The target is dynein assembly factor 5, axonemal-like, from Paramuricea clavata, and the sequence used may represent a single domain. The site is a largely helical surface near its C-terminus, where hydrophobic side chains are bordered by charged ones.

Target sequence: MAADLSCSEKETLSNILQGIQRDINCLSEDNKSTRKRAIEKISKELIKKKPPLNSGVLQECLESIIKPVLKIFSDPSEKCRELSIQIVLDASSYVQDMSAFLPYIIPTCVQRLGQQEIIETCEELRLLLLELLIALVEVCREKMVMYIDDLVKILQKTIADPFHHVKKVRC

Starting design, a 75-residue minibinder: SRRSREEIFYRKIAKLIRLLARVVRESGSPRLPERLRALFDLAAELAERNRDDDRLARRLRSVIRFVEEVLERAE

This is the structural model for those sequences.
């Protein structure tokens, strides 16, 4: 939490958030290239930064941006969806407390993978979302217990995933 | 290839099931064995309906066997 950060870390956090505010705003722009560049800039500043951000600073950054990033999971652009999922997946190994984001991430994954219809039509992104769920269970452990029904719903739908030659179960 | 992606996909499903079973076992919750049985039933039905596709049926039976192992360990 911000109260646990040193004065130097709070200054770093403020500088980062000021530096990406335009990119956060660009996540809602109509032009897909504009959204893609914004996601790439956010990834560069939060995930690919050298030296890596302190885990507490990354936690606070992610708290500020998680909702607009998760909205991009349903972006009409496949590349934007890929980049946004990758940010969350990569952050999962480095943030201080990943379980704080489960109330936002799990419903989003249910929306993308757990619906009657196939929502995420890209096979590679369905796999990437499974990798995200695996990482969440590995990192969050017992905190995943409260999301078991959601995860089973996702598993039930994805195990029946219609590759075109897979015969569906009865209605 | 598409067949290789299918194999990877079902291996990831099995891994997620394994990790969930471990979490539930550590927490002592009985709810996951019941939910895994529902997955077992679904996988078995899919394997039967697709028994003419040897590779897919084998992958689905692999998931079924793994779910059975998880259910045994959860007890």
């Amino acid at each position: 939490m911000a109260a646990d950060l040193s004065c130097s870390e709070k200054e770093t956090l403020s500088n980062i958030l000021q530096g990406i505010q335009r990119d956060i705003n660009c996540l809602s722009e109509d032009n897909k290239s504009t959204r893609k560049r914004a996601i790439e800039k956010i990834s560069k500043e939060l995930i690919k930064k050298k030296p890596p951000l302190n885990s507490g600073v990354l936690q606070e950054c992610l708290e500020s941006i998680i909702k607009p990033v998760l909205k991009i999971f349903s972006d009409p652009s496949e590349k934007c969806r890929e980049l946004s999922i990758q940010i969350v997946l990569d952050a999962s190994s480095y943030v201080q407390d990943m379980s704080a984001f489960l109330p936002y991430i799990i419903p989003t994954c249910v929306q993308r993978l757990g619906q009657q219809e196939i929502i995420e039509t890209c096979e590679e992104l369905r796999l990437l979302l499974l990798e995200l769920l695996i990482a969440l269970v590995e990192v969050c452990r017992e905190k995943m217990v409260m999301y078991i029904d959601d995860l089973v719903k996702i598993l039930q739908k994805t195990i029946a995933d219609p590759f075109h030659h897979v015969k569906k179960v009865r209605c | 290839s598409r067949r290789s992606r299918e194999e990877i996909f079902y291996r990831k499903i099995a891994k997620l099931i394994r990790l969930l079973a471990r979490v539930v076992r550590e927490s002592g919750s009985p709810r996951l064995p019941e939910r895994l049985r529902a997955l077992f039933d679904l996988a078995a039905e899919l394997a039967e309906r697709n028994r003419d596709d040897d590779r897919l049926a084998r992958r689905l039976r692999s998931v079924i066997r793994f779910v059975e192992e998880v259910l045994e360990r959860a007890e």

The binder's first helix lies along the target from E123 to L155, while its second runs past D149 and I159 to V169. Residues numbered above 100 always belong to the target, and lower numbers to the binder. All structures and binding changes described here are computed predictions, not laboratory measurements.

## Mutant 1: position 17

Once I to M at position 17 is made, the binder is predicted to grip the target far more loosely than the running best, here the starting design. Both side chains rest against target L155, and binder K12 gains a salt bridge to E131, so the contacts do not explain the loss.

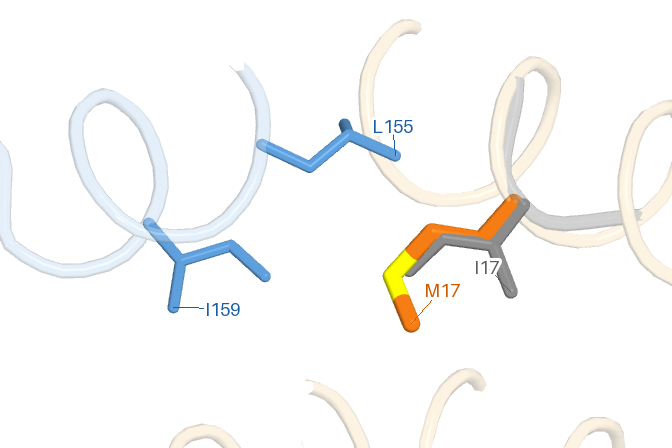
I to M at position 17 near target L155 and I159, with the old side chain in gray, the new one in orange and target residues in blue. Each close-up shows one of several predicted models, with close polar atoms joined by dashes; the text counts only contacts that most of the models share.

## Mutant 2: position 12

The predicted interaction suffers badly with K to V at position 12. Lysine lies across target L127 and I134, whereas valine meets L127, L130 and E131 but misses I134. A long, positively charged side chain probably suits this mixed greasy and acidic patch better.

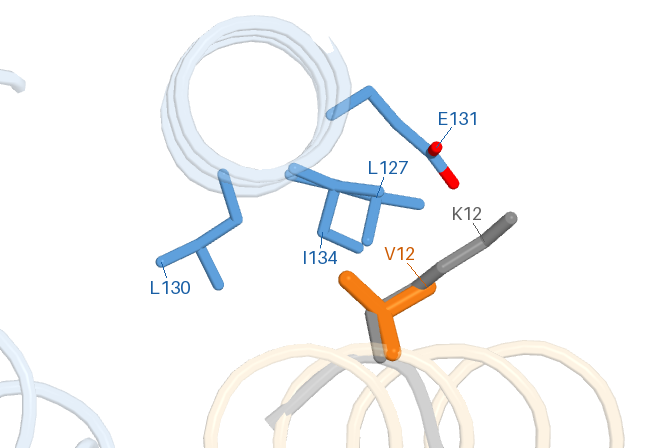
K to V at position 12, with target L127, L130, E131 and I134.

## Mutant 3: position 52

With D to T at position 52, binding drops, per the model. The loop aspartate forms a salt bridge with target K167, while threonine finds no lasting partner, and binder L42 also leaves I159. Losing the charge pair is a plausible cause.

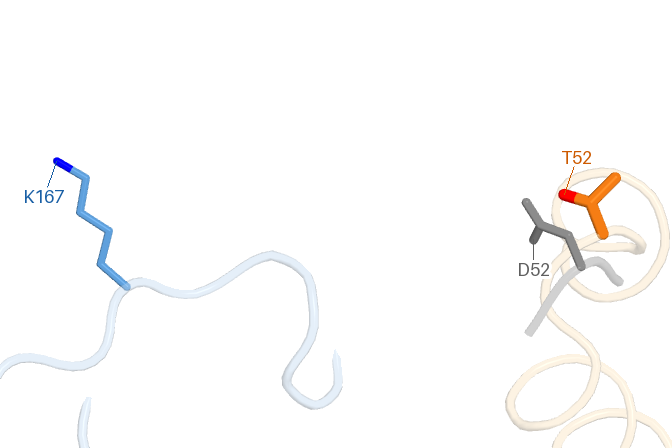
D to T at position 52, with target K167.

## Mutant 4: position 27

Upon S to M at position 27, the complex is expected to form far less readily. Serine only grazes target V145, and the mutant cannot be placed on the target with confidence. Methionine may be too large for the space.

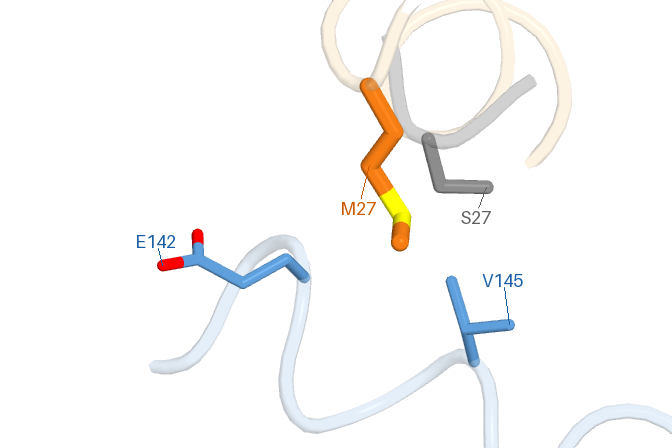
S to M at position 27, with target E142 and V145.

## Mutant 5: positions 6, 16 and 50

Once E to L at position 6, L to W at position 16 and N to T at position 50 are made, the predicted grip is far looser. Binder L6 settles on target P162 and F163. W16 keeps leucine's partners, L133, I134 and L155, and adds L130, L151 and I154, while T50 gives up V166 and a hydrogen bond to the K167 backbone. The large indole may crowd its site, although no single substitution can be blamed.

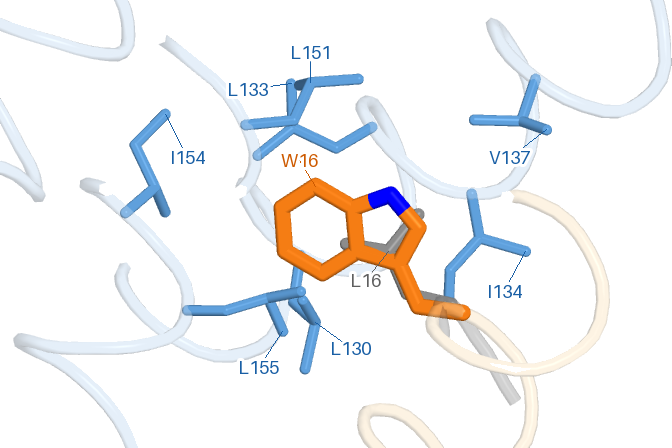
L to W at position 16, with target residues including L130, L133, I134 and L155.

## Mutant 6: position 9

The modelled interaction is essentially unaffected by F to L at position 9. Phenylalanine spans target R126, L127, L130, T158, D161 and F163, while leucine reaches only L127 and P162. Binder K12 and I13 pick up L130 and L155, which may compensate. The running best retains phenylalanine.

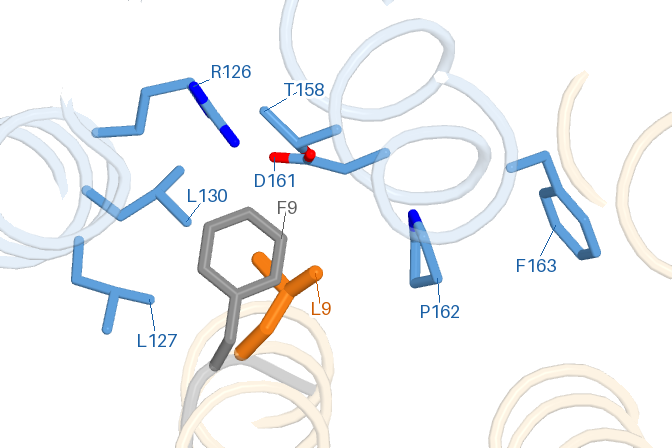
F to L at position 9, with target residues including L127, L130, P162 and F163.

## Mutant 7: position 6

With E to L at position 6 alone, predicted binding falls. Glutamate merely brushes target F163, and leucine sits against P162. Meanwhile binder R5 loses its salt bridge to E124 and F9 leaves R126, suggesting that the new hydrophobic contact unsettles the start of the helix.

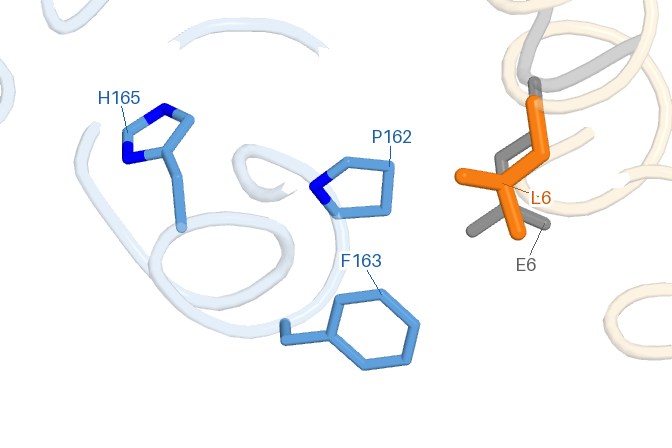
E to L at position 6, with target P162, F163 and H165.

## Mutant 8: positions 43, 45 and 49

Upon A to F at position 43, E to Q at position 45 and R to Q at position 49, the complex forms less readily in the model. Binder F43 presses on target I159, which alanine hardly reaches. Both glutamines abandon V169, although Q49 gains a backbone hydrogen bond with K167. The lost packing may outweigh these gains, but the three effects cannot be separated.

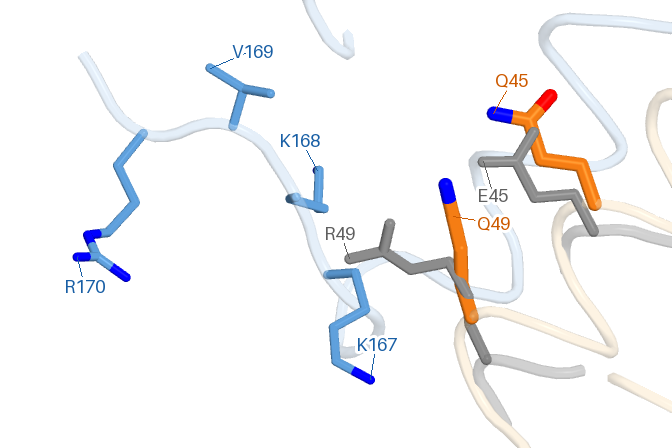
R to Q at position 49 and E to Q at position 45, with target K167 to R170.

## Mutant 9: position 27

Once S to R at position 27 is made, the binder is expected to hold the target far more loosely than the running best does. Arginine lies against target V145, which serine scarcely touches. Together with the methionine result, this suggests that long side chains fit poorly here, charged or not.

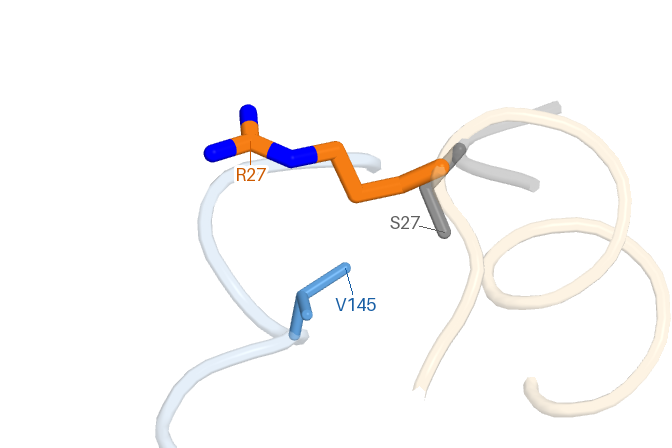
S to R at position 27, with target V145.

## Mutant 10: positions 19, 23 and 50

The computed interaction suffers with L to A at position 19, V to R at position 23 and N to A at position 50. Binder A19 keeps target V137 but loses E138, and A50 lets go of V166 and K167. R23 hydrogen-bonds to the V137 and E138 backbone and pairs with E138, while binder K15 loses that salt bridge. R23 also brings positive charge close to R141, valine's former packing partner. Repulsion and reduced packing could both contribute.

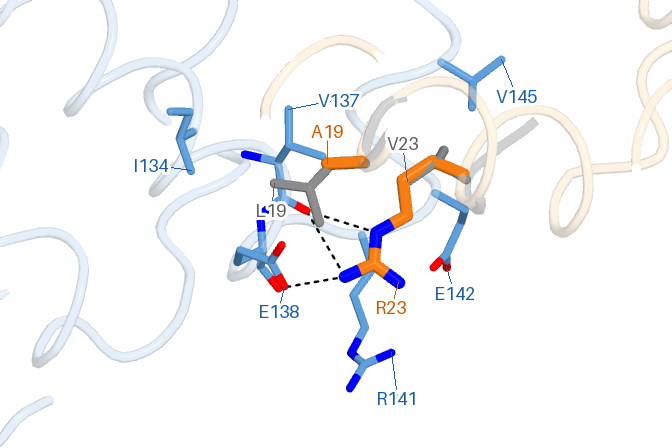
V to R at position 23 and L to A at position 19, with target residues including V137, E138 and R141.

## Mutant 11: position 26

With E to Q at position 26, binding declines, per the model. The salt bridge to target R141 becomes a hydrogen bond. Since the two side chains are nearly the same size, the negative charge is probably what matters.

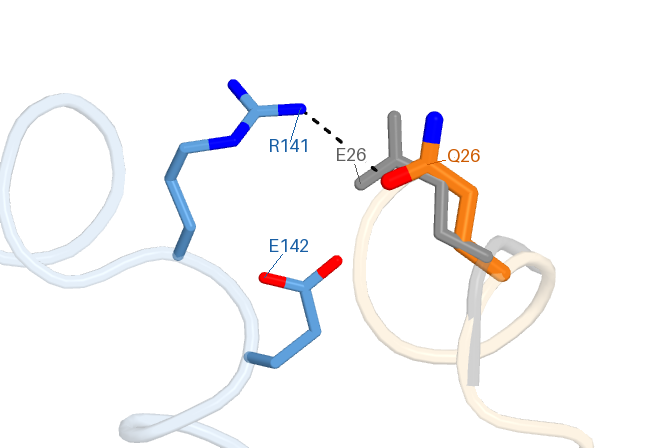
E to Q at position 26, with target R141 and E142.

## Mutant 12: position 16

Upon L to K at position 16, the complex is predicted to form much less readily. Leucine nestles among target L133, I134 and L155, whereas the lysine mutant has no reliable bound arrangement. Burying a charge in this hydrophobic patch is likely to be costly.

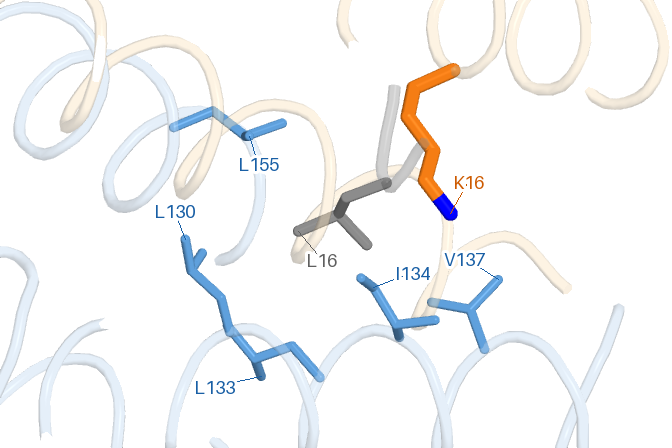
L to K at position 16, with the mutant laid onto the earlier design's pose beside target L133, I134 and L155.

## Mutant 13: positions 10, 35 and 46

Once Y to V at position 10, R to K at position 35 and L to V at position 46 are made, the modelled grip is far looser. Binder V10 loses tyrosine's packing and backbone hydrogen bond at target I159. K35 preserves the D149 salt bridge but trades V152 for I148, and V46 keeps I159 while losing A160 and V169. Shorter side chains may together leave the I159 region poorly covered.

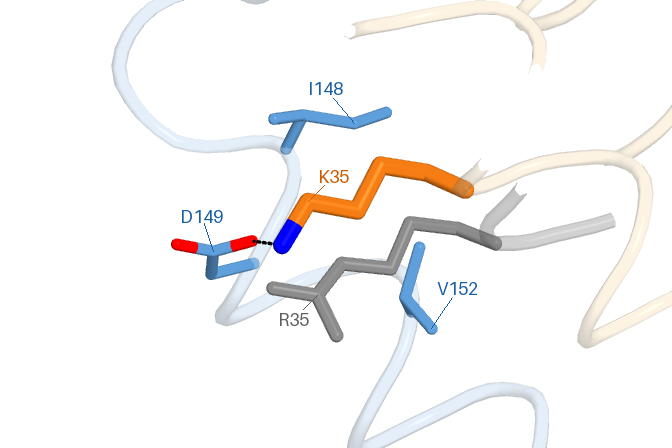
R to K at position 35, with target I148, D149 and V152.

## Mutant 14: position 60

The predicted interaction benefits from L to F at position 60, and this mutant becomes the running best. Leucine just grazes target I159, and phenylalanine makes no persistent target contact. Elsewhere, binder L42 gains L155, and R49 now packs against I159 and hydrogen-bonds to its backbone, while I13 leaves it. The effect seems indirect, perhaps through repacking of the binder's helices.

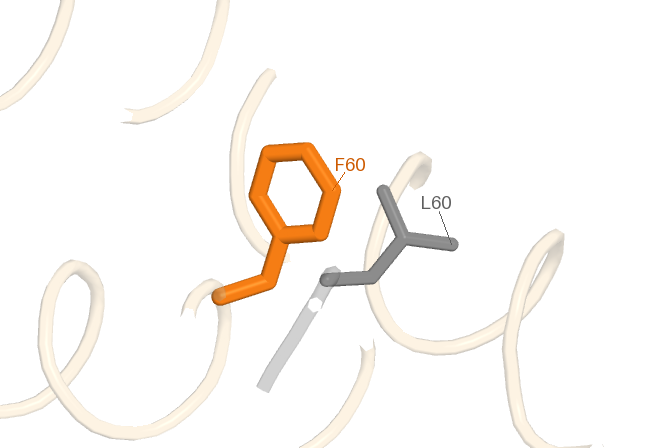
L to F at position 60, with the old binder laid onto the new pose and no target residue close enough to draw.

## Mutant 15: positions 27, 31 and 32

With S to A at position 27, R to Y at position 31 and L to G at position 32, binding rises, per the model. All three are carried forward alongside F60. Alanine rests on target V145, as serine now does in the preceding design. Y31 loses arginine's faint contact with D149, and neither residue at position 32 holds the target. Small, nonpolar alanine may suit V145 and glycine may relax the loop, but the contacts do not show which matters.

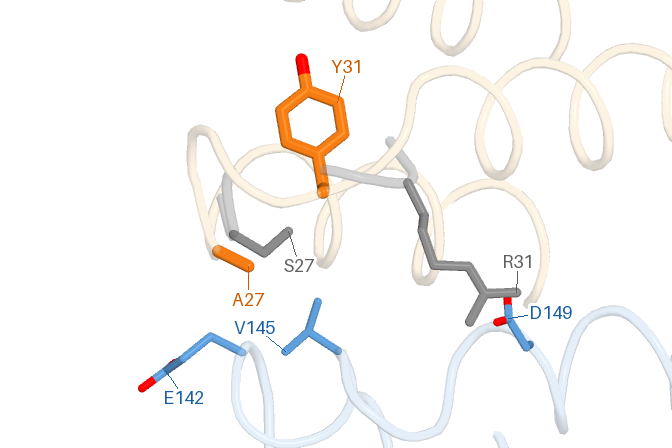
S to A at position 27 and R to Y at position 31, with target E142, V145 and D149.

## Mutant 16: positions 10, 22 and 62

Upon Y to V at position 10, R to D at position 22 and S to T at position 62, the complex is expected to form less readily. Binder V10 loses what is now only a light touch on target P162, D22 barely reaches R141, and position 62 stays out of contact. Valine, threonine and aspartate all favor helices less than alanine or arginine does, but these small contact changes leave the cause unclear.

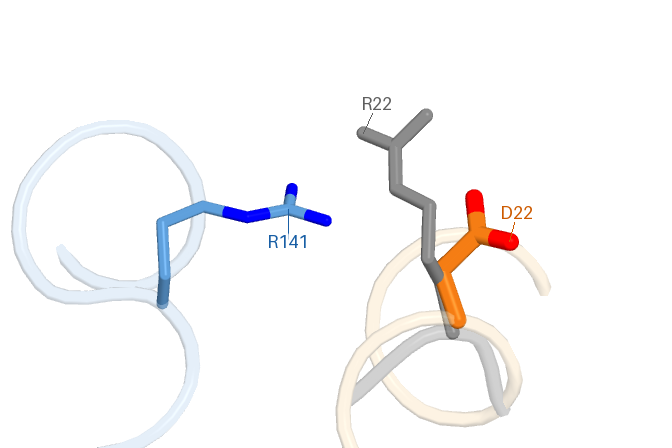
R to D at position 22, with target R141.

## Mutant 17: positions 10, 16 and 42

Once Y to L at position 10, L to M at position 16 and L to M at position 42 are made, the binder is predicted to grip about as tightly as the running best, which is retained. Binder L10 loses the faint P162 contact. M16 keeps target L133, I134 and L155 and adds V137, while M42 keeps L155, Q156 and I159. Methionine appears to stand in for leucine because it is similarly sized and nonpolar.

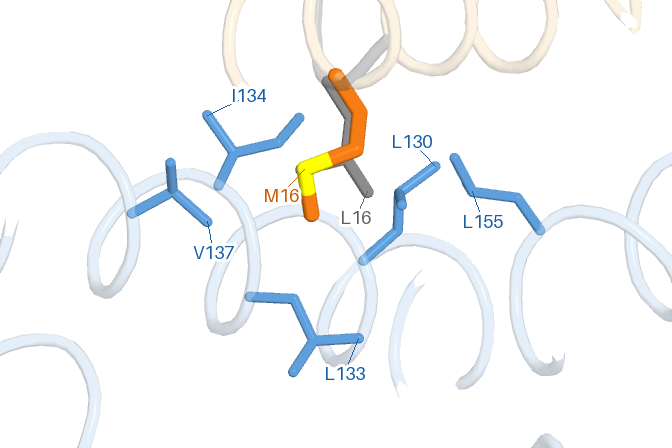
L to M at position 16, with target L130, L133, I134, V137 and L155.

## Mutant 18: position 9

The computed interaction is little changed by F to Q at position 9, and the substitution is not kept. Phenylalanine now contacts target L130, T158 and F163, while glutamine contacts L127 and F163, and binder I13 takes up T158. As with leucine, the aromatic ring appears dispensable.

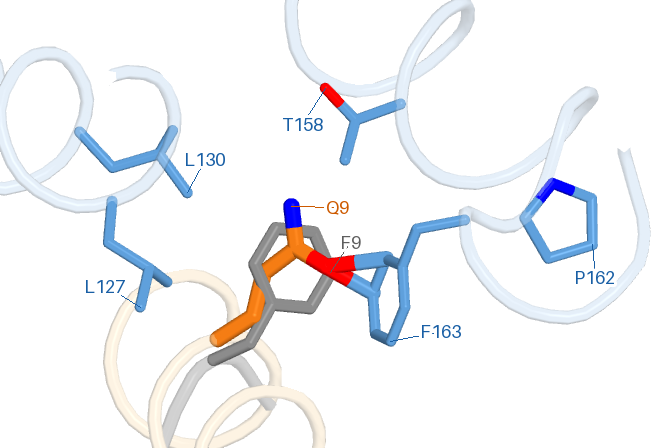
F to Q at position 9, with target L127, L130, T158, P162 and F163.

## The final design and the target's preferences

The best design overall is mutant 15, which carries A27, Y31, G32 and F60. Its modelled interface is confident, and its predicted binding is far better than that of the starting design.

Final sequence: SRRSREEIFYRKIAKLIRLLARVVREAGSPYGPERLRALFDLAAELAERNRDDDRLARRFRSVIRFVEEVLERAE

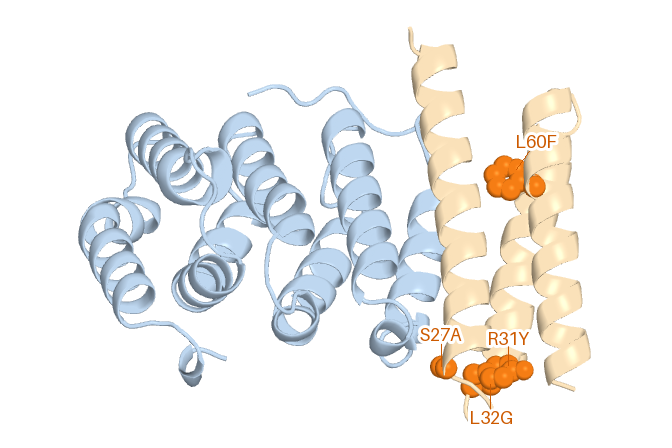
The final complex, with the target in pale blue, the binder in pale orange and side chains that differ from the start as orange spheres.

The predictions favor a first helix that lays hydrophobic side chains along target L127, L130, L133, I134, V137, I148 and L155. Binder position 16 is central and suits a medium-sized nonpolar residue, flanked by I13, L19, L20, V23 and V24. Isoleucine is preferred to methionine at position 17, and position 27 should stay small against V145. On the second helix, L42, L46 and R49 gather around target I159, apparently helped indirectly by F60.

Around this core, the predictions favor lysine at position 12 and a negative charge at position 26, facing target R141. Binder R5, K15 and R35 pair with target E123 and E124, E138 and D149, respectively, though none is tested alone. D52 matters in the starting design, but its bridge to K167 is absent from the final interface.

The changes to avoid are a charge at position 16, a long side chain at 27, leucine at 6 and, less certainly, tryptophan at 16 or valine at 10. Position 9 is tolerant despite its broad contact with the target, so contact area alone is a poor guide to what this surface favors.